# Shaping a nanobody against pyridoxamine 5'-phosphate oxidase

The target is pyridoxamine 5'-phosphate oxidase from Streptomyces.

Target sequence: MLENDAFRILDRQECLRLLAEVPVGRVVYTQQALPAVLPVDFSLDGDASVLLHTSAGSDLVRAVDGVVVAFEADEFTAATRSGWSVIVTGRASVVTDAAEHERLSRTGPRSWTPVRDGVFVRIESELVTGREITGARTTR

Starting nanobody, numbered sequentially along its chain: EVQLVESGGGLVQAGGSLRLSCAASGSIASVKYVGWYRQAPGKQRVVVASILSSGITLYSNSVKGRFTISRDNAKNTVYLQMNSLKPEDTAVYYCWLVGGSDRDYWGQGTQVTVSS

Predicted complex (target, then binder):
Amino acid sequence: MLENDAFRILDRQECLRLLAEVPVGRVVYTQQALPAVLPVDFSLDGDASVLLHTSAGSDLVRAVDGVVVAFEADEFTAATRSGWSVIVTGRASVVTDAAEHERLSRTGPRSWTPVRDGVFVRIESELVTGREITGARTTR
Amino acid sequence: EVQLVESGGGLVQAGGSLRLSCAASGSIASVKYVGWYRQAPGKQRVVVASILSSGITLYSNSVKGRFTISRDNAKNTVYLQMNSLKPEDTAVYYCWLVGGSDRDYWGQGTQVTVSS
Repeated sequence: MLENDAFRILDRQECLRLLAEVPVGRVVYTQQALPAVLPVDFSLDGDASVLLHTSAGSDLVRAVDGVVVAFEADEFTAATRSGWSVIVTGRASVVTDAAEHERLSRTGPRSWTPVRDGVFVRIESELVTGREITGARTTR
Repeated sequence: EVQLVESGGGLVQAGGSLRLSCAASGSIASVKYVGWYRQAPGKQRVVVASILSSGITLYSNSVKGRFTISRDNAKNTVYLQMNSLKPEDTAVYYCWLVGGSDRDYWGQGTQVTVSS
């Protein structure tokens, strides 16, 4: 638990900027009536959405297409007890347009698994919330 | 290595149909990705349809519901069934695939001309 009072609510532009600084987040969704959390590579497609690149046969693809999900990314530094977290909430969909898929294959996220023939999942950035924790104990 | 030969192009009236074929030379057992591109006069080559290694088919918005891509692995052949053709579908159609080494292979193209 952090002992400082330096919680700052981030606006949308700050949140999107911070998301661009990290390569991995977590998708949060419902699978068989249970919460599921899956670490994923991601990138941003402009200001509008989060892009995931994953295998077409994954349980993730089947569970999230057409459904509202959450995506979270963060970065915390233990030495300074500071960092940030951002949550994107929005409708997820599998990219089915061939031209969009080709564009994303050339310019979109690189998978940690080098699979060129995967699929892209788009999470609309319908709600973006974030917090920054500015903490340090300097009594030493 | 792999050569691709398209066939089935030609002149057709609007509303008509054509079936394009793309025959690959030799075995393509490690093919990961196949697709069709088209290039209209004076324009850049753009993707029309593709089959991912998973078997998922993708289509550009301009052809969804009218075109169907398929493959016959026993014949090393990829097909594009084009229905309800429109004059704006007039283009050279290219077969394209990505082999197991991620190398791209392109056919020489087949002309499709749709008259009004």

All structures here are computed, so every effect on binding is a prediction rather than a measurement.

## CDR2 and the surface around target Thr96

Round 1: What does p.Ile56Phe do in the binder's CDR2?

Prediction: Binding is greatly improved. Isoleucine meets only the target's loop residue Ala56, whereas phenylalanine also reaches the strand residues Val94 and Val119. The larger ring probably covers more of this nonpolar patch. The mutation is carried forward into the incumbent, the best design so far, on which each round builds and against which it is judged.

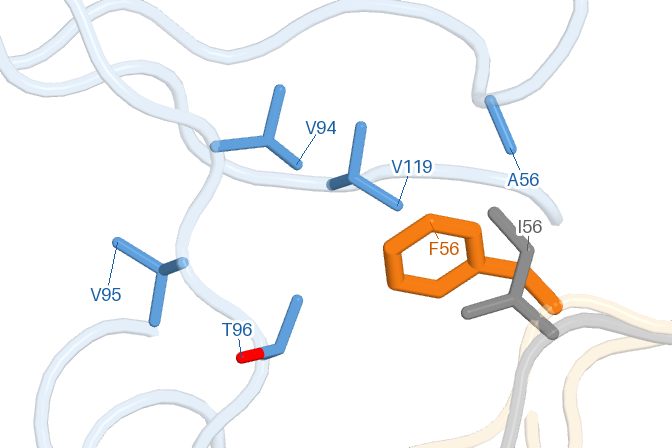
The p.Ile56Phe site, with the old side chain in gray, the new one in orange and target residues, including Ala56, Val94 and Val119, in blue. In every panel, a dashed line is a polar contact in that particular model; some don't hold up in repeat predictions, and the text doesn't count them.

Round 2: How does the nearby p.Leu58Phe fare?

Prediction: The mutation improves modelled binding. The ring keeps leucine's contacts with target Thr96, Ala98 and His101 and adds Val95, suggesting a fuller fit where the loop meets the helix. Elsewhere, binder Tyr33 gains contact with target Ser105 and binder Ser53 gains a backbone hydrogen bond to target Asp117, while binder Asn61 loses its bond to target Asp97. Phe58 joins the incumbent.

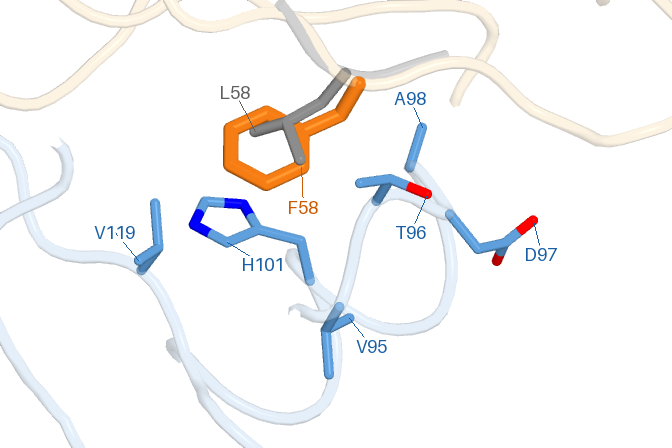
The p.Leu58Phe site beside target Val95, Thr96, Ala98 and His101.

Round 3: What happens with an amide at the same position, p.Phe58Asn?

Prediction: Expected binding is sharply reduced. Asparagine still lies against target Thr96, Ala98 and His101 but misses Val95. A small polar group is probably a poor substitute for a broad nonpolar face, even with mostly the same neighbours. Phe58 stays.

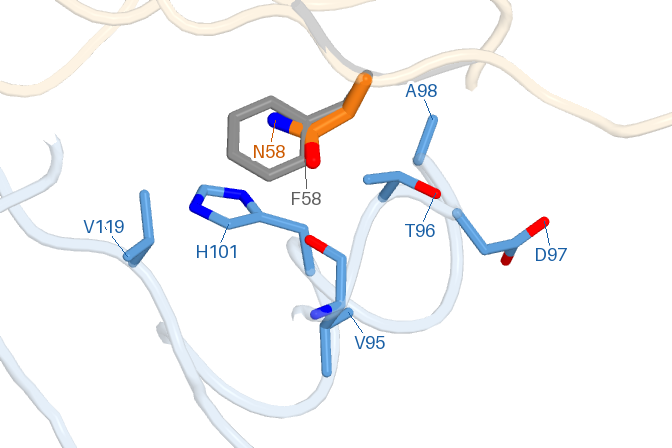
A view of p.Phe58Asn with target Val95, Thr96, Ala98 and His101.

Round 4: What follows from p.Tyr33His + p.Ser54Gly + p.Phe56Arg + p.Tyr59Val, across CDR1 and CDR2?

Prediction: Computed binding is much reduced, and the incumbent stands. Binder Arg56 retains target Val119 but loses Ala56, Val94 and Thr96. Binder His33 hydrogen-bonds to target His101, giving up tyrosine's bond to Glu102 and contact with Ser105. Binder Gly54 and Val59 preserve their backbone hydrogen bonds, although glycine no longer rests against target Asp117. Placing a charge on the nonpolar patch is a plausible cost, but no mutation is isolated here.

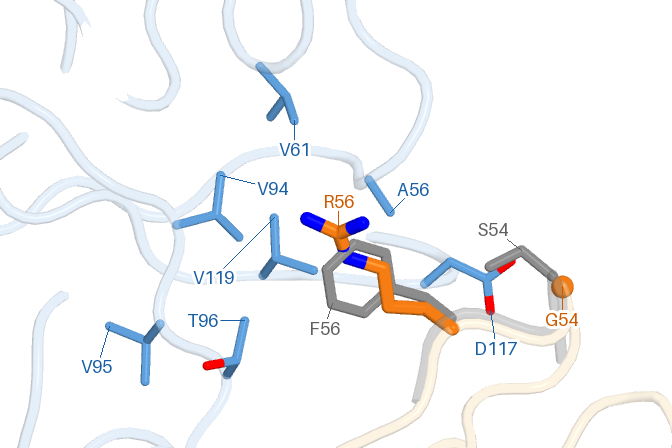
The p.Phe56Arg + p.Ser54Gly sites with target Ala56, Val94, Asp117 and Val119.

## Around target Asp117 and Arg106

Round 5: How does CDR2 respond to p.Leu52Asp?

Prediction: There is a large reduction in binding. Binder Leu52 lies against target Asp117, and with aspartate in its place the nanobody cannot be positioned reliably. Lost packing and repulsion between carboxylates are reasonable explanations, though the new contacts are unknown. Leu52 is retained.

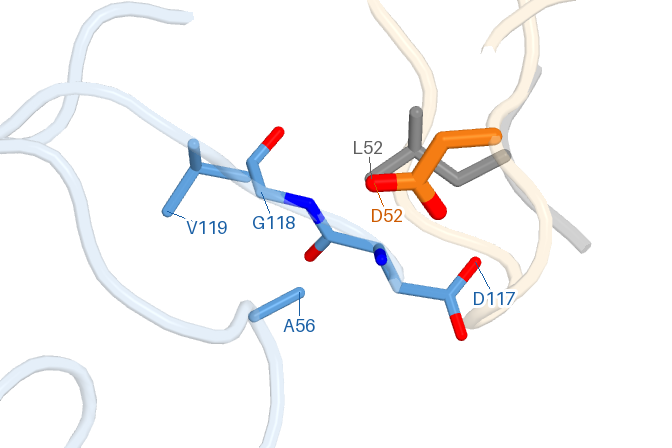
The p.Leu52Asp variant laid onto the incumbent's pose, near target Asp117, Gly118 and Val119.

Round 6: What is the effect of p.Ser50Ala + p.Leu52Phe + p.Phe58Gln + p.Asp104Ser, in CDR2 and CDR3?

Prediction: Together they strongly reduce modelled binding and are dropped. In the incumbent, Ser50 grazes target His101, Leu52 meets target Asp117, Phe58 covers the surface around target Thr96, and Asp104 forms a salt bridge with target Arg106. The variant has no dependable bound arrangement, and the loss cannot be divided among its mutations.

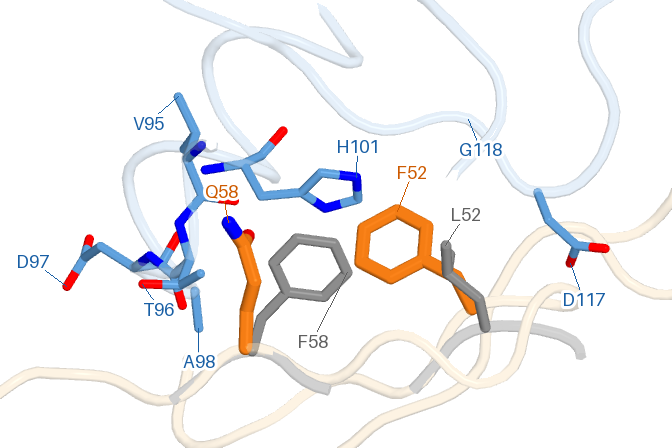
The p.Phe58Gln + p.Leu52Phe sites, overlaid on the incumbent's pose, with target Thr96, His101 and Asp117.

Round 7: What does p.Asp104Asn do on its own in CDR3?

Prediction: Binding is greatly reduced in the model. Asparagine is about the size of aspartate but neutral, and the salt bridge to target Arg106 gives way to no lasting contact. Binder Tyr33 also loses its hydrogen bond to target Glu102. The negative charge appears to matter, and Asp104 stays.

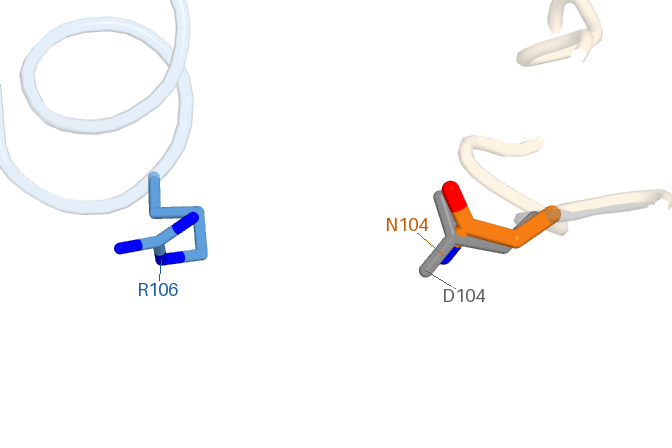
The p.Asp104Asn site with target Arg106.

## CDR2 and CDR3 along the target's loops and helix

Round 8: Does p.Thr57Gln, in CDR2, shift the result?

Prediction: Binding is essentially unchanged. Threonine and glutamine both only brush target Thr96, so this side chain seems to contribute little despite sitting between binder Phe56 and Phe58. The incumbent keeps threonine.

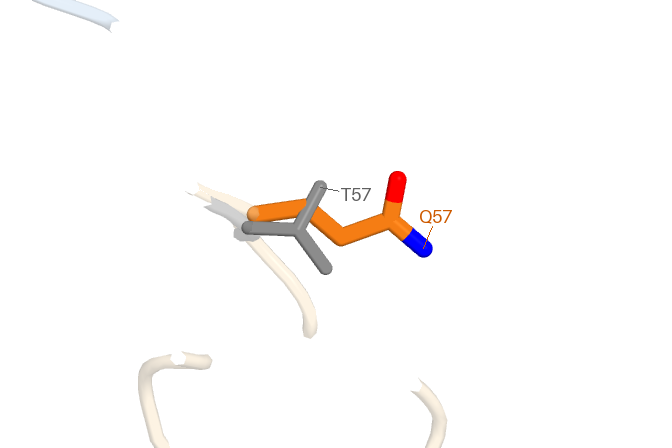
The p.Thr57Gln site, with no target residue near enough to draw.

Round 9: What about a nonpolar side chain in CDR3, p.Asp104Val?

Prediction: Valine reduces expected binding by a wide margin and is not adopted. It cannot reproduce aspartate's salt bridge to target Arg106, and no trustworthy placement of the binder emerges. Alongside the asparagine result, this suggests that neither similar shape nor hydrophobicity replaces the charge.

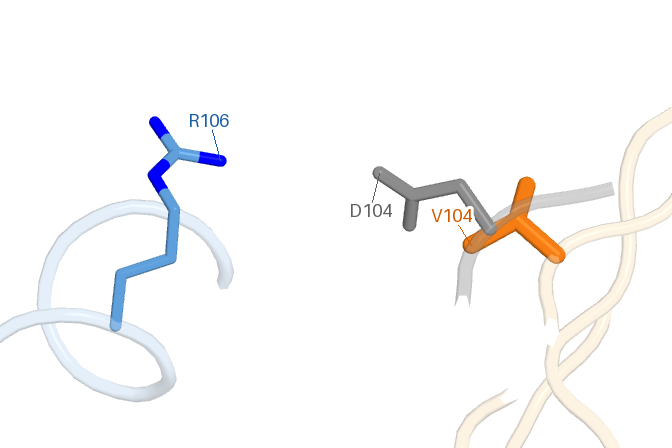
A view of p.Asp104Val and target Arg106.

Round 10: How does CDR2 take p.Leu52Phe + p.Phe56Met + p.Phe58Leu + p.Tyr59Gly?

Prediction: Computed binding is heavily reduced, leaving the incumbent in place. The set removes the rings facing target Val94 and Val95, enlarges the residue beside target Asp117, and puts flexible glycine where the binder's backbone pairs with target Thr96 and Ala98. Any of these could contribute, and the modelled complex is too uncertain to show which contacts survive.

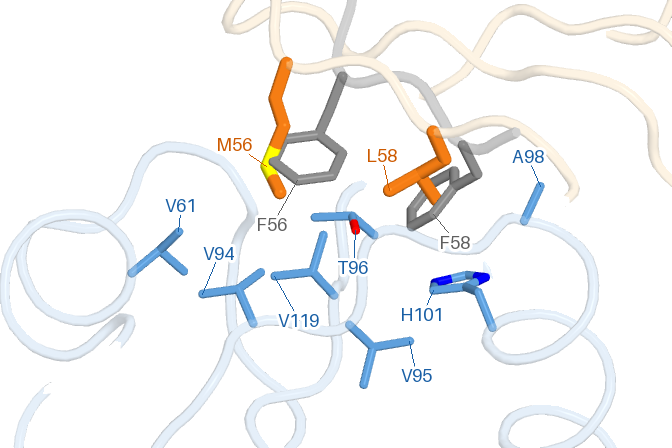
The p.Phe58Leu + p.Phe56Met sites with target Val94, Val95, His101 and Val119.

Round 11: Where does p.Ser30Asn + p.Ser53Arg + p.Phe58Leu + p.Gly100Ser, spanning all three CDRs, lead?

Prediction: The result is far weaker predicted binding, and nothing is kept. Binder Arg53 replaces serine's hydrogen bonds to target Asp117 with a salt bridge, but Leu58 falls short of target Val95. Binder Tyr33 loses target Glu102 and Ser105, and binder Trp96 also parts from Glu102. Binder positions 30 and 100 make no persistent contact before or after. A new salt bridge evidently does not guarantee a net gain.

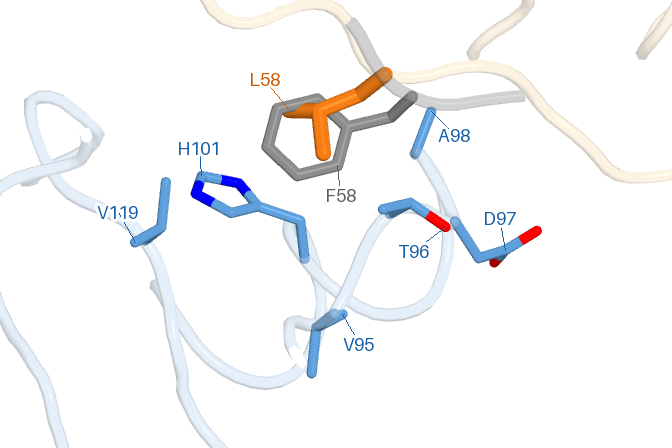
The p.Phe58Leu site beside target Val95, Thr96, Ala98 and His101.

Round 12: What comes of p.Ala29Trp + p.Ser54His + p.Phe58Ile + p.Asp102Leu, again across the CDRs?

Prediction: Modelled binding is markedly reduced, so the incumbent holds. Before mutation, binder Ala29 skims target Arg116, Ser54 hydrogen-bonds to target Asp117, Phe58 sits by target His101, and Asp102 pairs with target Arg110. Losing a ring and a charge while adding bulk could all matter, but the variant's position on the target is unresolved.

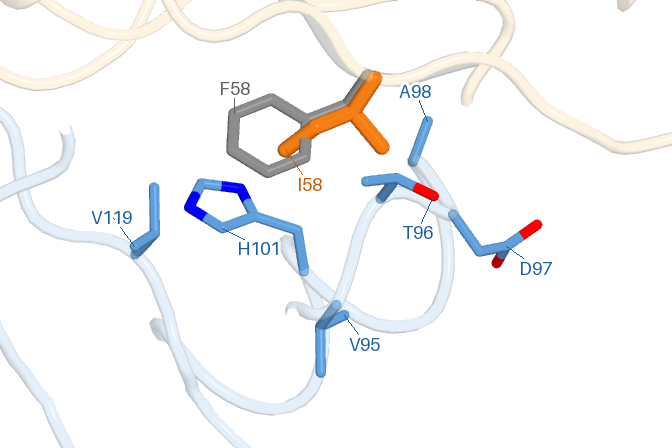
The p.Phe58Ile site, superimposed on the incumbent's pose, with target Val95, Thr96 and His101.

## The target helix from His101 to Arg106

Round 13: What happens when p.Ser50Gly removes a CDR2 side chain?

Prediction: Binding is reduced. Serine's faint contact with target His101 disappears, as do binder Tyr33's contacts with target Glu102 and Ser105 and binder Ser53's backbone bond to target Asp117. Ser50 may help hold other binder residues in position, and it stays.

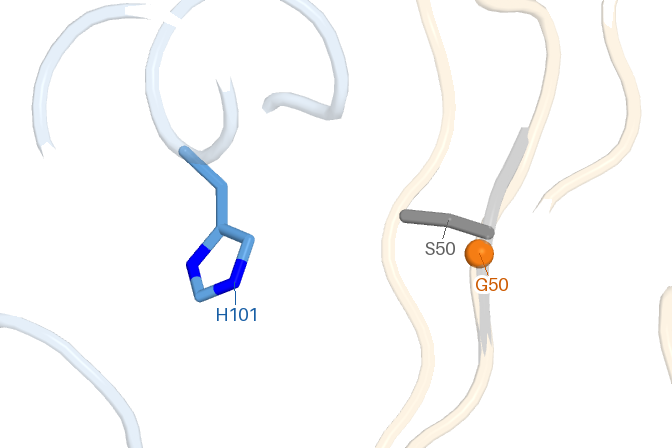
The p.Ser50Gly site with target His101.

Round 14: How does p.Lys32Asp + p.Tyr33Arg + p.Thr57Pro + p.Asp104Glu fare?

Prediction: Computed binding is improved, and this variant becomes the incumbent. In CDR1, Lys32 had sat near the like-charged target Arg110, whereas Asp32 hydrogen-bonds to the backbone of target Asp117. Binder Arg33 turns tyrosine's hydrogen bond with target Glu102 into a salt bridge, keeping contact with Ser105 but not His101. In CDR3, Glu104 preserves the bridge to target Arg106, which also gains a hydrogen bond from framework Tyr37. Binder Pro57 gives up a marginal contact with target Thr96.

Better charge matching may explain the gain, although binder Asp32 now lies near the negative target Asp117 and binder Arg33 near the positive target Arg106. The credit belongs to the set as a whole.

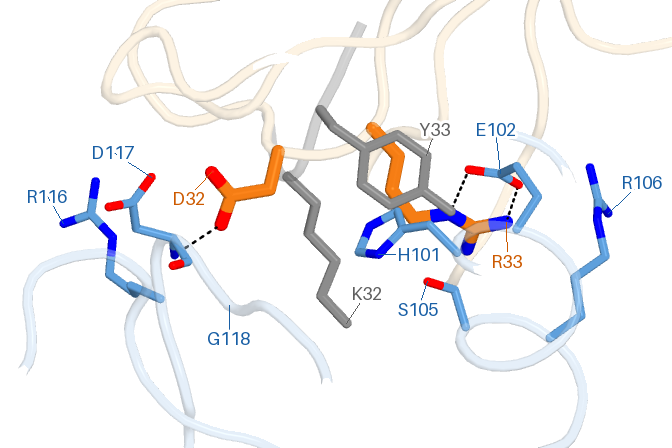
The p.Tyr33Arg + p.Lys32Asp sites with target Glu102, Ser105, Arg106 and Asp117.

Round 15: What does adding a hydroxyl through p.Phe58Tyr do in CDR2?

Prediction: It reduces expected binding. Tyrosine keeps target Thr96, Ala98 and His101, adds Asp97 and hydrogen-bonds to His101, but loses the contact with Val119 that phenylalanine makes in this incumbent. The new bond may not repay the cost of stripping water from the hydroxyl. Phe58 remains.

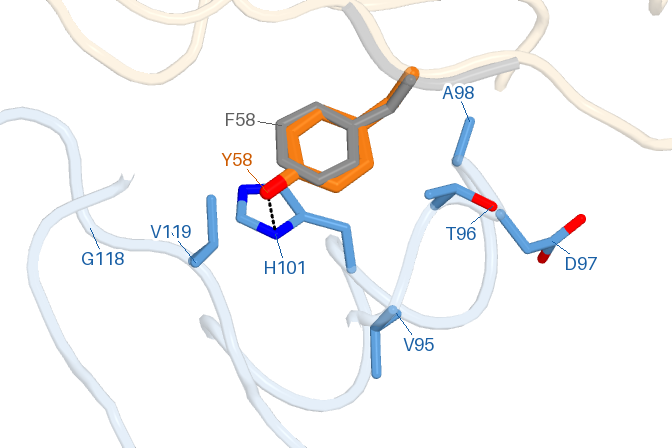
A view of p.Phe58Tyr with target Asp97, His101 and Val119.

## Between the helix and the target's Arg116–Asp117 loop

Round 16: What results from p.Arg33His + p.Leu52Arg + p.Ser53Met + p.Glu104Tyr?

Prediction: A steep reduction in modelled binding follows, and the set is discarded. It removes the binder charges that pair with target Glu102 and Arg106, and replaces Leu52 and the lightly engaged Ser53 beside target Asp117. Losing the salt bridges is a likely cost, but there is no reliable complex in which to check this.

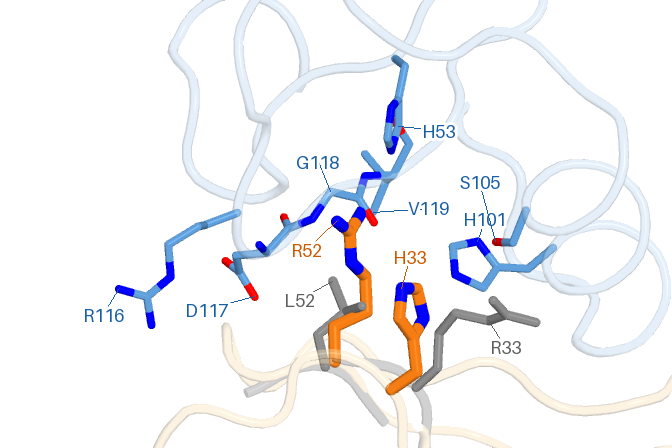
The p.Arg33His + p.Leu52Arg sites, laid onto the incumbent's pose, with target His101, Ser105 and Asp117.

Round 17: And p.Asp32Tyr + p.Phe58Met + p.Tyr59Leu + p.Glu104Tyr?

Prediction: Binding is greatly reduced, and the incumbent continues. Binder Tyr104 exchanges the salt bridge with target Arg106 for a hydrogen bond to Glu102, and Met58 loses target Val119. Binder Tyr32 leans on target Arg116 instead of bonding to Asp117, while Leu59 keeps the backbone pairing. The loss fits the single mutations at binder positions 58 and 104, though their shares here are unknown.

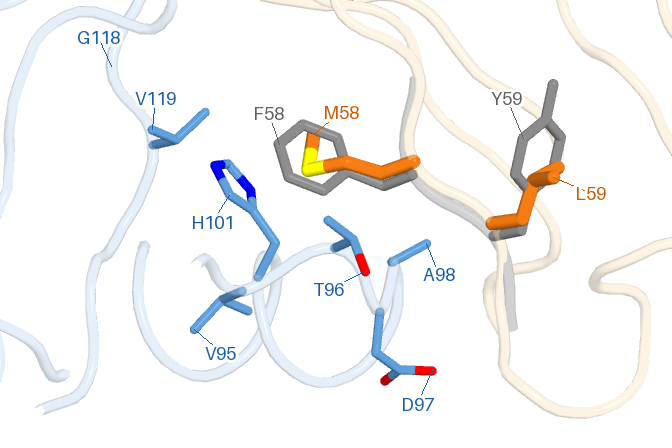
The p.Phe58Met + p.Tyr59Leu sites with target Thr96, Ala98, His101 and Val119.

Round 18: What does p.Leu52His do in CDR2?

Prediction: Histidine reduces computed binding. It maintains leucine's contact with target Asp117, reaches Arg116 and hydrogen-bonds to the backbone of Gly118. However, binder Asp32 and Ser54 lose backbone-mediated hydrogen bonds with target Asp117, so the ring may gain its contacts at its neighbours' expense. Leu52 is kept.

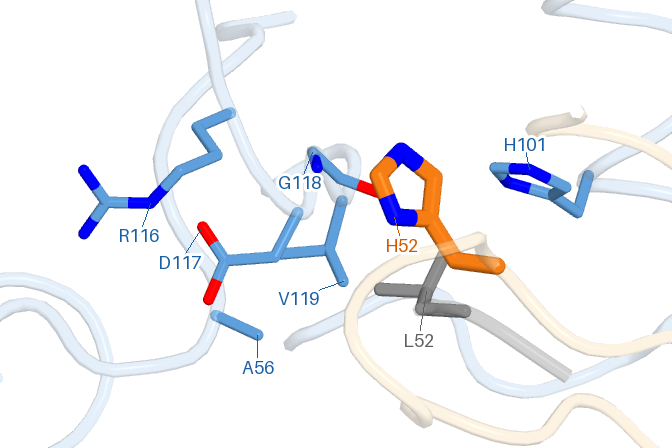
The p.Leu52His site with target Arg116, Asp117 and Gly118.

## The interface as a whole

The best design is the incumbent from round 14, with predicted binding greatly improved over the start and a confidently modelled interface. It carries p.Lys32Asp + p.Tyr33Arg + p.Ile56Phe + p.Thr57Pro + p.Leu58Phe + p.Asp104Glu.

Final sequence: EVQLVESGGGLVQAGGSLRLSCAASGSIASVDRVGWYRQAPGKQRVVVASILSSGFPFYSNSVKGRFTISRDNAKNTVYLQMNSLKPEDTAVYYCWLVGGSDREYWGQGTQVTVSS

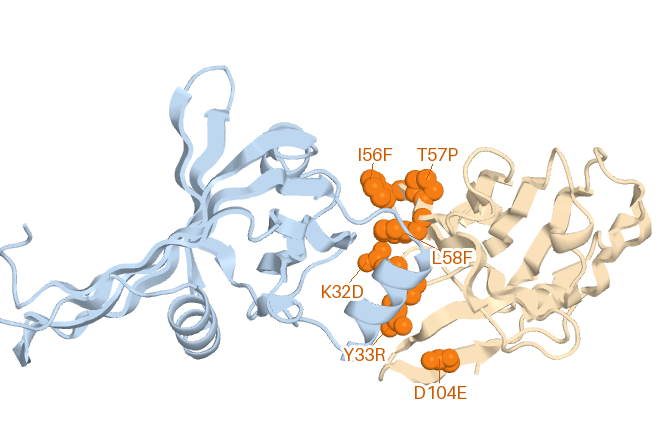
The final complex, with the target in pale blue, the binder in pale orange and side chains that differ from the start as orange spheres.

The predictions favor phenylalanine at binder positions 56 and 58, the former against target Ala56 and Val119, the latter against target Thr96, Ala98, His101 and Val119. They also favor an acidic side chain at binder position 104 to pair with target Arg106, and leucine at 52 beside target Asp117. Binder Arg33 opposite target Glu102 and binder Asp32 at the Asp117 backbone are supported only as part of a combination.

Around these positions, binder Tyr59 pairs its backbone with target Thr96 and Ala98, binder Ser54 hydrogen-bonds to target Asp117, and binder Tyr37, Val47 and Trp96 meet the target helix. Binder position 57 appears tolerant of change.

On the binder, the predictions argue against a smaller or more polar residue at 58, a neutral one at 104, aspartate or histidine at 52, and glycine at 50. They favor keeping the nonpolar rings and the charge pairing with the helix over adding a polar bond that costs existing contacts.